Changing a minibinder against a probable archaeal thymidylate kinase

Target sequence: MERGKLIVIDGTDGAGKETQTKLLEERLNAEGIHVIKYSFPNYDSIYGKMISQYLQGDFGKSTEVHPKLASILYALDRGMVADEMTGHLESGHYILCDRYIESNIAYQQAKLPEKEREEFFKWLTDLEHNELRVPVSDAVLFLRVPVDISRTNMDNREELDGHEENQNYQQEVLRSYEALAKDSDKWTIIDCTNNGEMCSREEIHKEIYQAIQ

Starting binder, 67 residues: DKSVYIRIIRIIIKIFSPFADEETRDKLEEAYEKLQSNKPSREEAEEIGKAAPQIVQNYLQKYPEER

Computed backbone of the complex, before any changes:
Amino acid sequence: MERGKLIVIDGTDGAGKETQTKLLEERLNAEGIHVIKYSFPNYDSIYGKMISQYLQGDFGKSTEVHPKLASILYALDRGMVADEMTGHLESGHYILCDRYIESNIAYQQAKLPEKEREEFFKWLTDLEHNELRVPVSDAVLFLRVPVDISRTNMDNREELDGHEENQNYQQEVLRSYEALAKDSDKWTIIDCTNNGEMCSREEIHKEIYQAIQ
Amino acid sequence: DKSVYIRIIRIIIKIFSPFADEETRDKLEEAYEKLQSNKPSREEAEEIGKAAPQIVQNYLQKYPEER
Repeated sequence: MERGKLIVIDGTDGAGKETQTKLLEERLNAEGIHVIKYSFPNYDSIYGKMISQYLQGDFGKSTEVHPKLASILYALDRGMVADEMTGHLESGHYILCDRYIESNIAYQQAKLPEKEREEFFKWLTDLEHNELRVPVSDAVLFLRVPVDISRTNMDNREELDGHEENQNYQQEVLRSYEALAKDSDKWTIIDCTNNGEMCSREEIHKEIYQAIQ
Repeated sequence: DKSVYIRIIRIIIKIFSPFADEETRDKLEEAYEKLQSNKPSREEAEEIGKAAPQIVQNYLQKYPEER
């Protein structure tokens, strides 16, 4: 049986990842592809609850918690389901992830000086892929939205977490995603705005679908 | 599967053991040895897997300047 694909929909907060993950899941299911959906972090898990505490500032300002320490929480949360994910892929099922290892890299390396990011990238990918056996993604769809527009998308939310509150940090994270996308052929940048306005959900979905063919 | 808990506990020991008090370190090492040498029930593996997160949380709350 042919191994399934792991497809990541990623990007900064307010980029519409949940909506686009659902649209892609529905389309692939309609085409007869069995899809398993994950959303990371899983805030209901033991490590996911610690991630909530981290984001709420229980361990100090989230942007000031060392990237290695913060990234371990996300890695452990994914590690809890690594064998389950591998089993799905080996059964020929597709996996769609709303965020994945790429978010962990992008957000946490944004806290580091540029010269330290390559070492962090190697350390984190070794931790997640080799030590925790988290499966490697096959395609990464980076939903690119300027910070000012993505913040508008979040204005109706009851509460912003520690990453979402800091617009300077969100800008650096956006630059971090862009750098990762330039260095890898499995990344596709999906420009979600045109002339300062969000594209329609259907226009964005069309580009995402085309990128994974 | 208990393999996931073994990998997680190993990571926690590797990273946090130098900063843990002796009681916490002993608990981690005991949990790791139990998971490796025995075939614990699913319930036992889950209880061991739940204890390890508490050590991570205690470290995060106690030593902010080490980050």

The site on the kinase is a largely helical, hydrophobic surface with charged residues at its edge. Binder helix 1 lies against target Ile72, Leu76, Met80, Leu127 and Leu132 and forms salt bridges with Asp83 and Glu131. Binder helix 3 covers target Ile46, Tyr47, Met50, Phe59 and Leu69.

All structures and outcomes here come from computation, not from experiment. Each design is made from, and compared with, the best so far, called the baseline.

1. What happens with threonine in place of binder Ile11 and serine in place of Ala52? Result: The pair is predicted to be neutral, and the baseline stays. Thr11 keeps isoleucine's contacts with target Leu127 and Leu132 but loses Glu131. Threonine's similar branching may preserve enough of the fit. Binder position 52 has no stable contact with the target in either form.

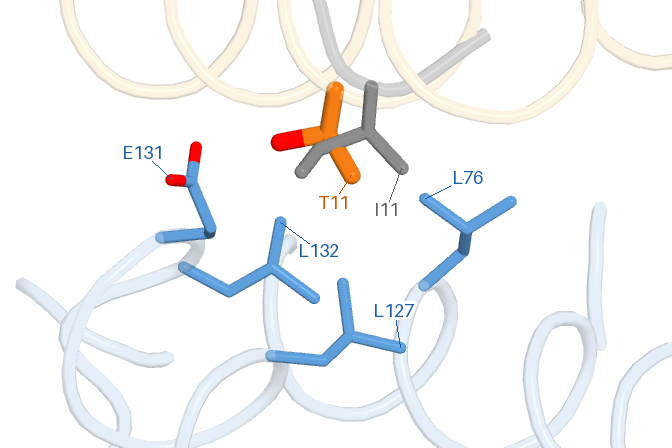
Threonine in place of Ile11 near target Leu76, Leu127, Glu131 and Leu132, with the old side chain gray, the new one orange and target residues blue. Dashes in these pictures mark polar contacts in a single prediction; the text follows the consensus of the predictions, so the two can differ.

2. How does lysine in place of binder Arg7 fare? Result: It is predicted to weaken binding and is dropped. Arg7 forms a salt bridge with target Asp83 and rests against Arg133, whereas the lysine design cannot be placed reliably. Positive charge alone seems insufficient; arginine's reach and flat guanidinium group may matter.

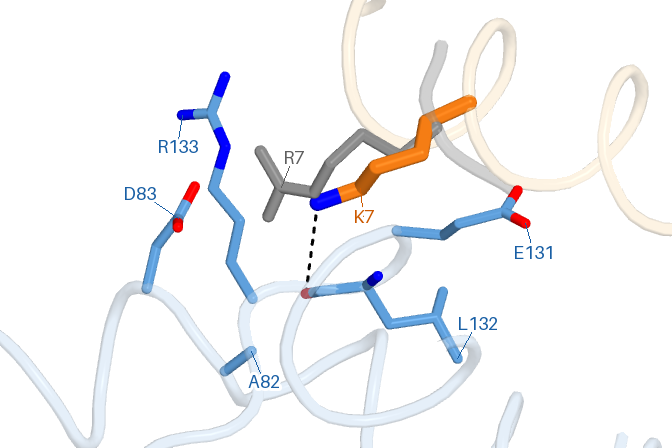
Lysine in place of Arg7, near target Asp83, Leu132 and Arg133.

3. What does valine in place of binder Ile11 do? Result: It is predicted to strengthen binding and enters the baseline. Val11 keeps target Leu127 and Leu132 and exchanges Glu131 for Leu76. A compact, nonpolar side chain probably suits this leucine cluster better than the longer isoleucine or the polar threonine.

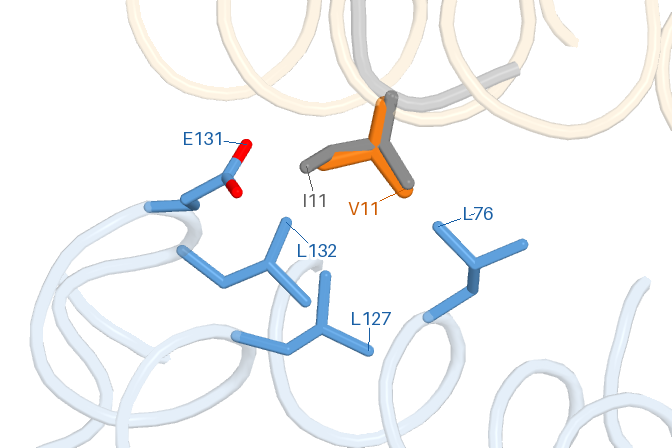
Valine in place of Ile11, near target Leu76, Leu127, Glu131 and Leu132.

4. What about glutamine in place of binder Arg7? Result: This is a far poorer predicted binder, so arginine stays. In the baseline, Arg7 pairs with target Asp83 and hydrogen-bonds to the Leu132 backbone, despite the like charge of nearby Arg133. Glutamine cannot form the salt bridge, which may be why no dependable binding arrangement emerges.

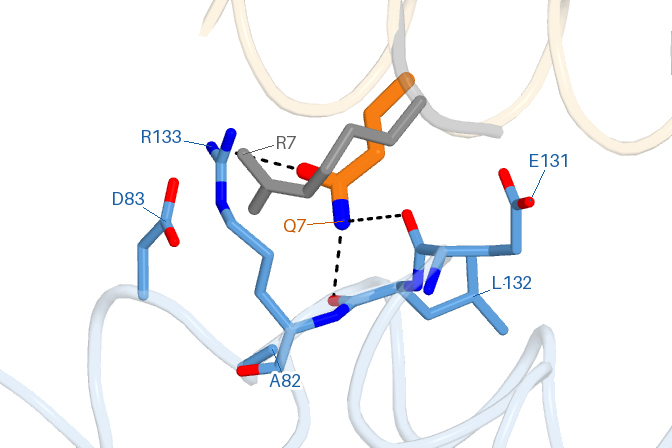
Glutamine in place of Arg7, near target Asp83, Leu132 and Arg133.

5. What follows from glutamine in place of binder Arg67? Result: Predicted binding is essentially unchanged, and the baseline stands. Arg67 only grazes target His66, and glutamine finds no lasting partner, so little seems at stake. Elsewhere, binder Lys50 gains contact with target Ile46, without evident benefit.

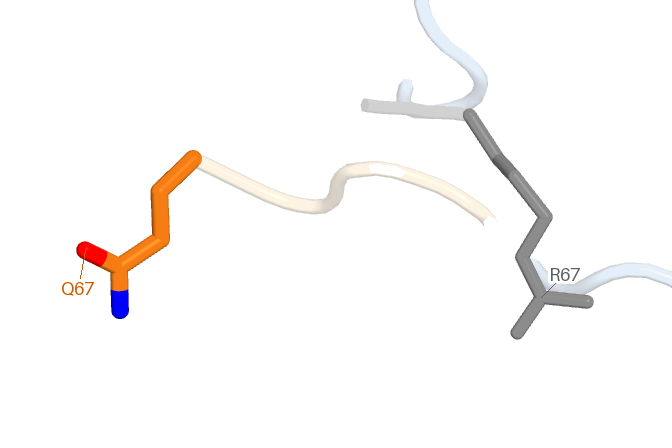
Glutamine in place of Arg67, with the old binder laid onto the new pose and no target residue close enough to draw.

6. How does the binder fare with aspartate in place of both Arg7 and Val56, and phenylalanine in place of Ile12? Result: The set is predicted to be strongly deleterious and is discarded. The complex is too uncertain to assign new contacts. Asp7 may repel target Asp83, Phe12 may crowd target Leu76 where isoleucine fits, and Asp56 brings charge where valine meets target Met50. Their separate effects are unknown.

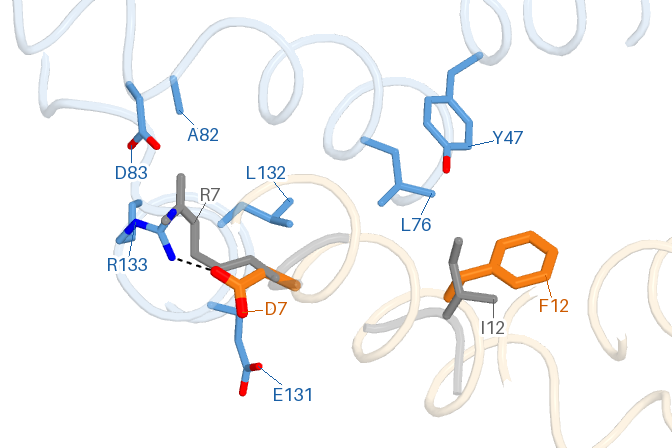
Aspartate in place of Arg7 and phenylalanine in place of Ile12, near target Tyr47, Leu76, Asp83 and Arg133.

7. What does phenylalanine in place of binder Pro53 do? Result: It is predicted to weaken binding greatly and is not kept. Proline sits against target Ile46, while the phenylalanine design has no trustworthy placement. The bulky, rigid ring may not fit this part of the surface.

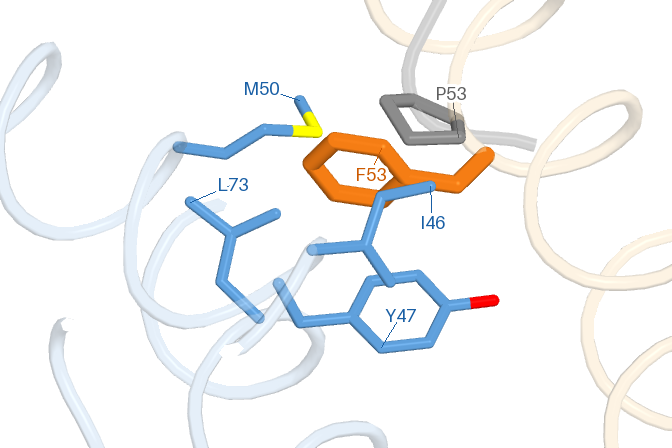
Phenylalanine in place of Pro53, laid onto the earlier design's pose, near target Ile46, Tyr47, Met50 and Leu73.

8. What happens with glutamine in place of binder Ile8, threonine in place of Ser37 and valine in place of Gly49? Result: Together they are predicted to be neutral, and none is kept. Gln8 retains target Leu76 and Met80, trades Gly79 for Tyr47, and hydrogen-bonds to the Leu76 backbone, perhaps offsetting the cost of burying an amide. Binder Val49 only brushes target Tyr47, and position 37 stays off the interface.

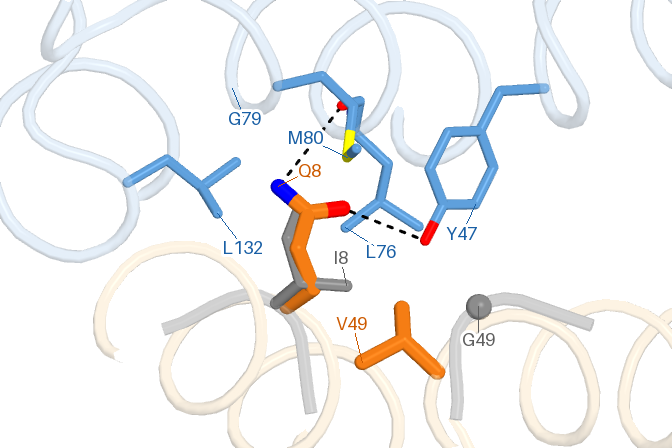
Glutamine in place of Ile8 and valine in place of Gly49, near target Tyr47, Leu76 and Met80.

9. What about alanine in place of binder Pro64 and lysine in place of Arg67? Result: This is a better predicted binder and becomes the baseline. Unlike proline, Ala64 settles against target Phe59, while Lys67 gives up arginine's marginal contact with target His66. Binder Tyr63 now meets target Val65 and hydrogen-bonds to the His66 backbone. Removing proline may relax the end of helix 3, though neither change is tested alone.

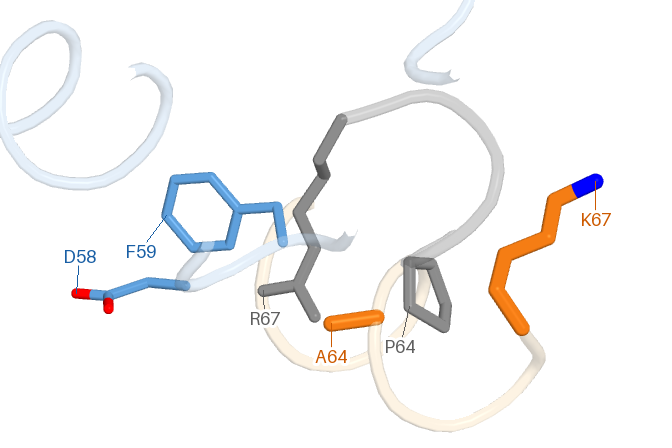
Alanine in place of Pro64 and lysine in place of Arg67, with target Asp58 and Phe59 and the old binder laid onto the new pose.

10. What follows from valine in place of binder Ile15, alanine in place of Gly49 and arginine in place of Lys50? Result: The combination is predicted to be beneficial and is carried forward. Val15 keeps target Ile72 and Trp123 and adds Leu127. Binder positions 49 and 50 make no persistent target contact before or after. Binder Val11, Phe19 and Gln61 gain target Ile72, His66 and Phe59 respectively, while binder Arg7 loses its backbone hydrogen bond. Broader packing may explain the joint gain.

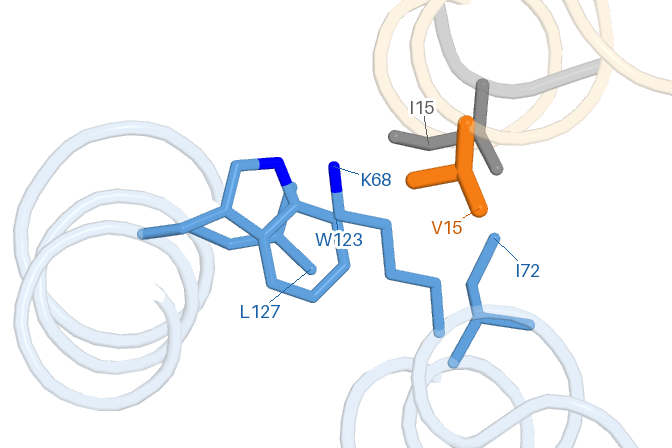
Valine in place of Ile15, near target Lys68, Ile72, Trp123 and Leu127.

11. How does methionine in place of binder Ser3 fare? Result: The change is predicted to be neutral, so serine stays. Ser3 just skims target Asp83, and methionine makes no consistent contact, suggesting a position at the fringe of the interface.

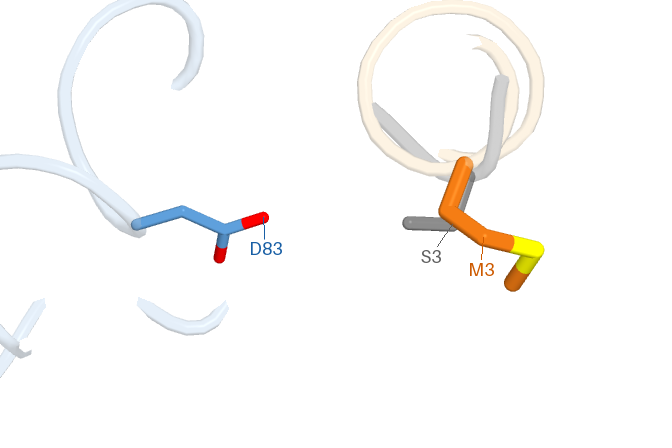
Methionine in place of Ser3, with target Asp83.

12. What does methionine in place of binder Pro53 do? Result: It is predicted to strengthen binding and joins the baseline. Proline here touches target Ile46 and Tyr47; methionine also reaches Met50 and Leu76. Its flexible chain probably follows a hydrophobic surface that phenylalanine's ring cannot. Other contacts shift: binder Arg50 gains target Ile46, for example, and binder Val56 loses target Met50.

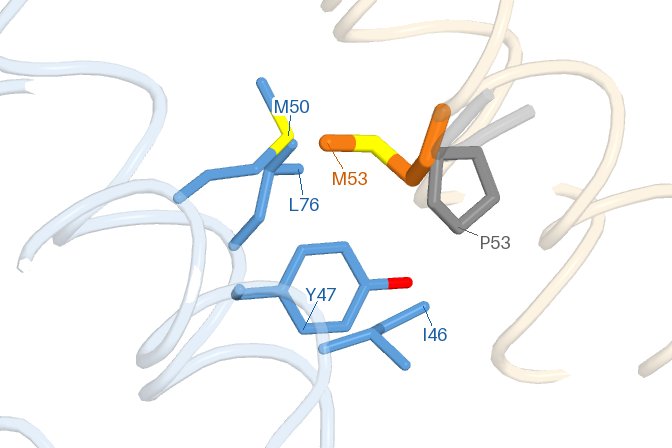
Methionine in place of Pro53, near target Ile46, Tyr47, Met50 and Leu76.

13. What happens with lysine in place of binder Val4, leucine in place of Ala20 and glutamate in place of Tyr63? Result: The design is a poorer predicted binder and is set aside. Lys4 keeps valine's contact with target Met80 and adds a hydrogen bond to its backbone, while binder position 20 remains unengaged. Glu63 loses tyrosine's contacts with target Val65, His66 and Leu69, and binder Met53 loses target Leu76. These losses may contribute, but no single change can be blamed.

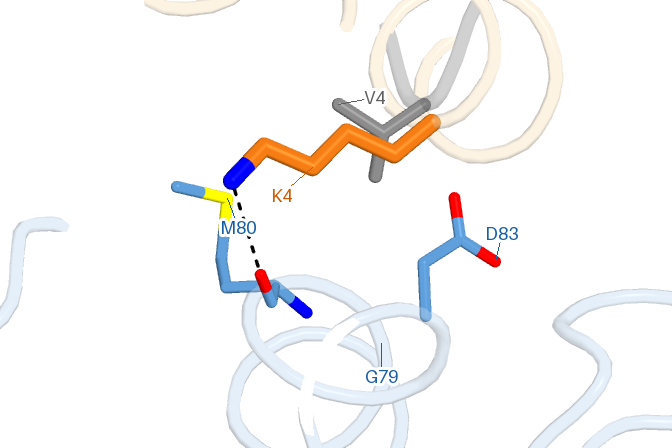
Lysine in place of Val4, near target Gly79, Met80 and Asp83.

14. What about lysine in place of binder Arg50, glutamine in place of Met53 and leucine in place of Gln61? Result: Predicted binding is about the same, and the baseline holds. The new glutamine keeps target Ile46, Tyr47 and Met50 but loses Leu76, so a flexible polar chain seems tolerable in this combination. Lysine touches target Ile46 more faintly than arginine, leucine maintains target Phe59, and binder Val56 regains target Met50.

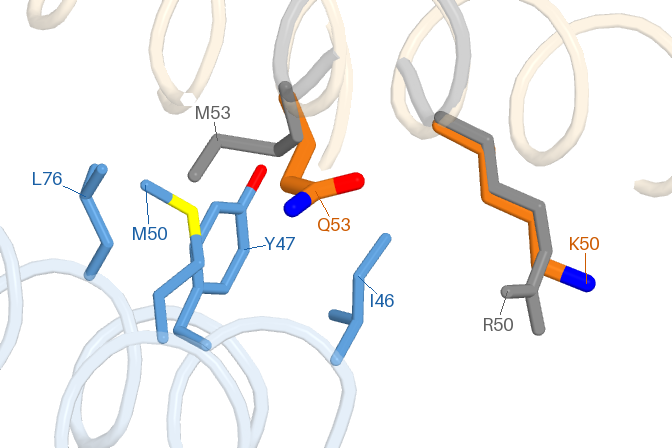
Glutamine in place of Met53 and lysine in place of Arg50, near target Ile46, Tyr47, Met50 and Leu76.

15. What follows from methionine in place of binder Ala31, lysine in place of Tyr32 and isoleucine in place of Gln57? Result: The set is predicted to be beneficial and is kept. Ile57 retains target Met50 and Phe59 but gives up a hydrogen bond to target Gln53. Binder Met53 gains target Ile72, which binder Val11 and Phe16 lose. A nonpolar side chain may suit position 57, although the helix 2 changes, which lack stable target contacts, could act indirectly.

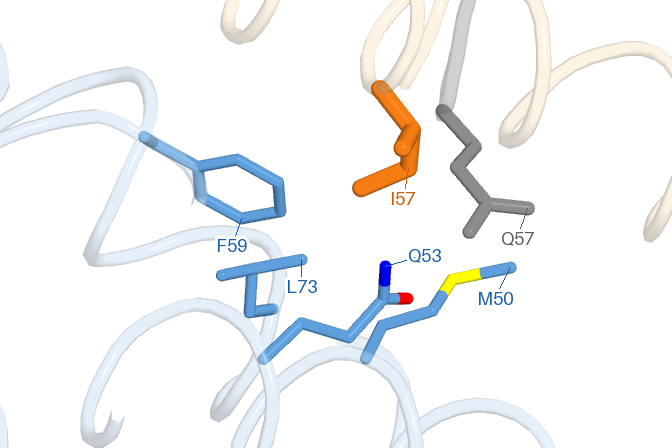
Isoleucine in place of Gln57, near target Met50, Gln53, Phe59 and Leu73.

Design 15 is the best overall and a far better predicted binder than the start. It carries Val11, Val15, Met31, Lys32, Ala49, Arg50, Met53, Ile57, Ala64 and Lys67.

Final sequence: DKSVYIRIIRVIIKVFSPFADEETRDKLEEMKEKLQSNKPSREEAEEIARAAMQIVINYLQKYAEEK

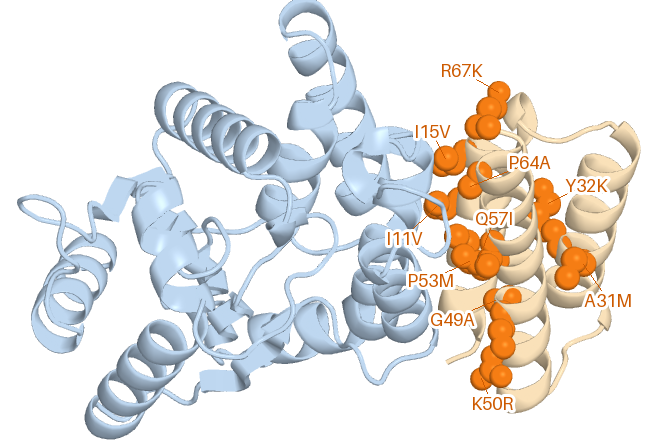
The final complex, with the target pale blue, the binder pale orange and side chains that differ from the start as orange spheres.

On binder helix 1, the predictions favor arginine at position 7, paired with target Asp83, and compact hydrophobic side chains at 11 and 15, facing target Leu76, Trp123, Leu127 and Leu132. Binder Ile8 and Ile12 also cover target Leu76, and binder Lys14, never varied, forms salt bridges with target Asp126 and Glu131.

On helix 3, they favor a long, flexible side chain at 53, reaching target Tyr47, Met50 and Leu76, with isoleucine at 57 and alanine at 64 beside target Phe59. The support for positions 15, 57 and 64 comes only from combined changes. The predictions argue against replacing binder Arg7, even with lysine, against phenylalanine at 53 and, less certainly, against phenylalanine at 12 or acidic side chains at 56 and 63.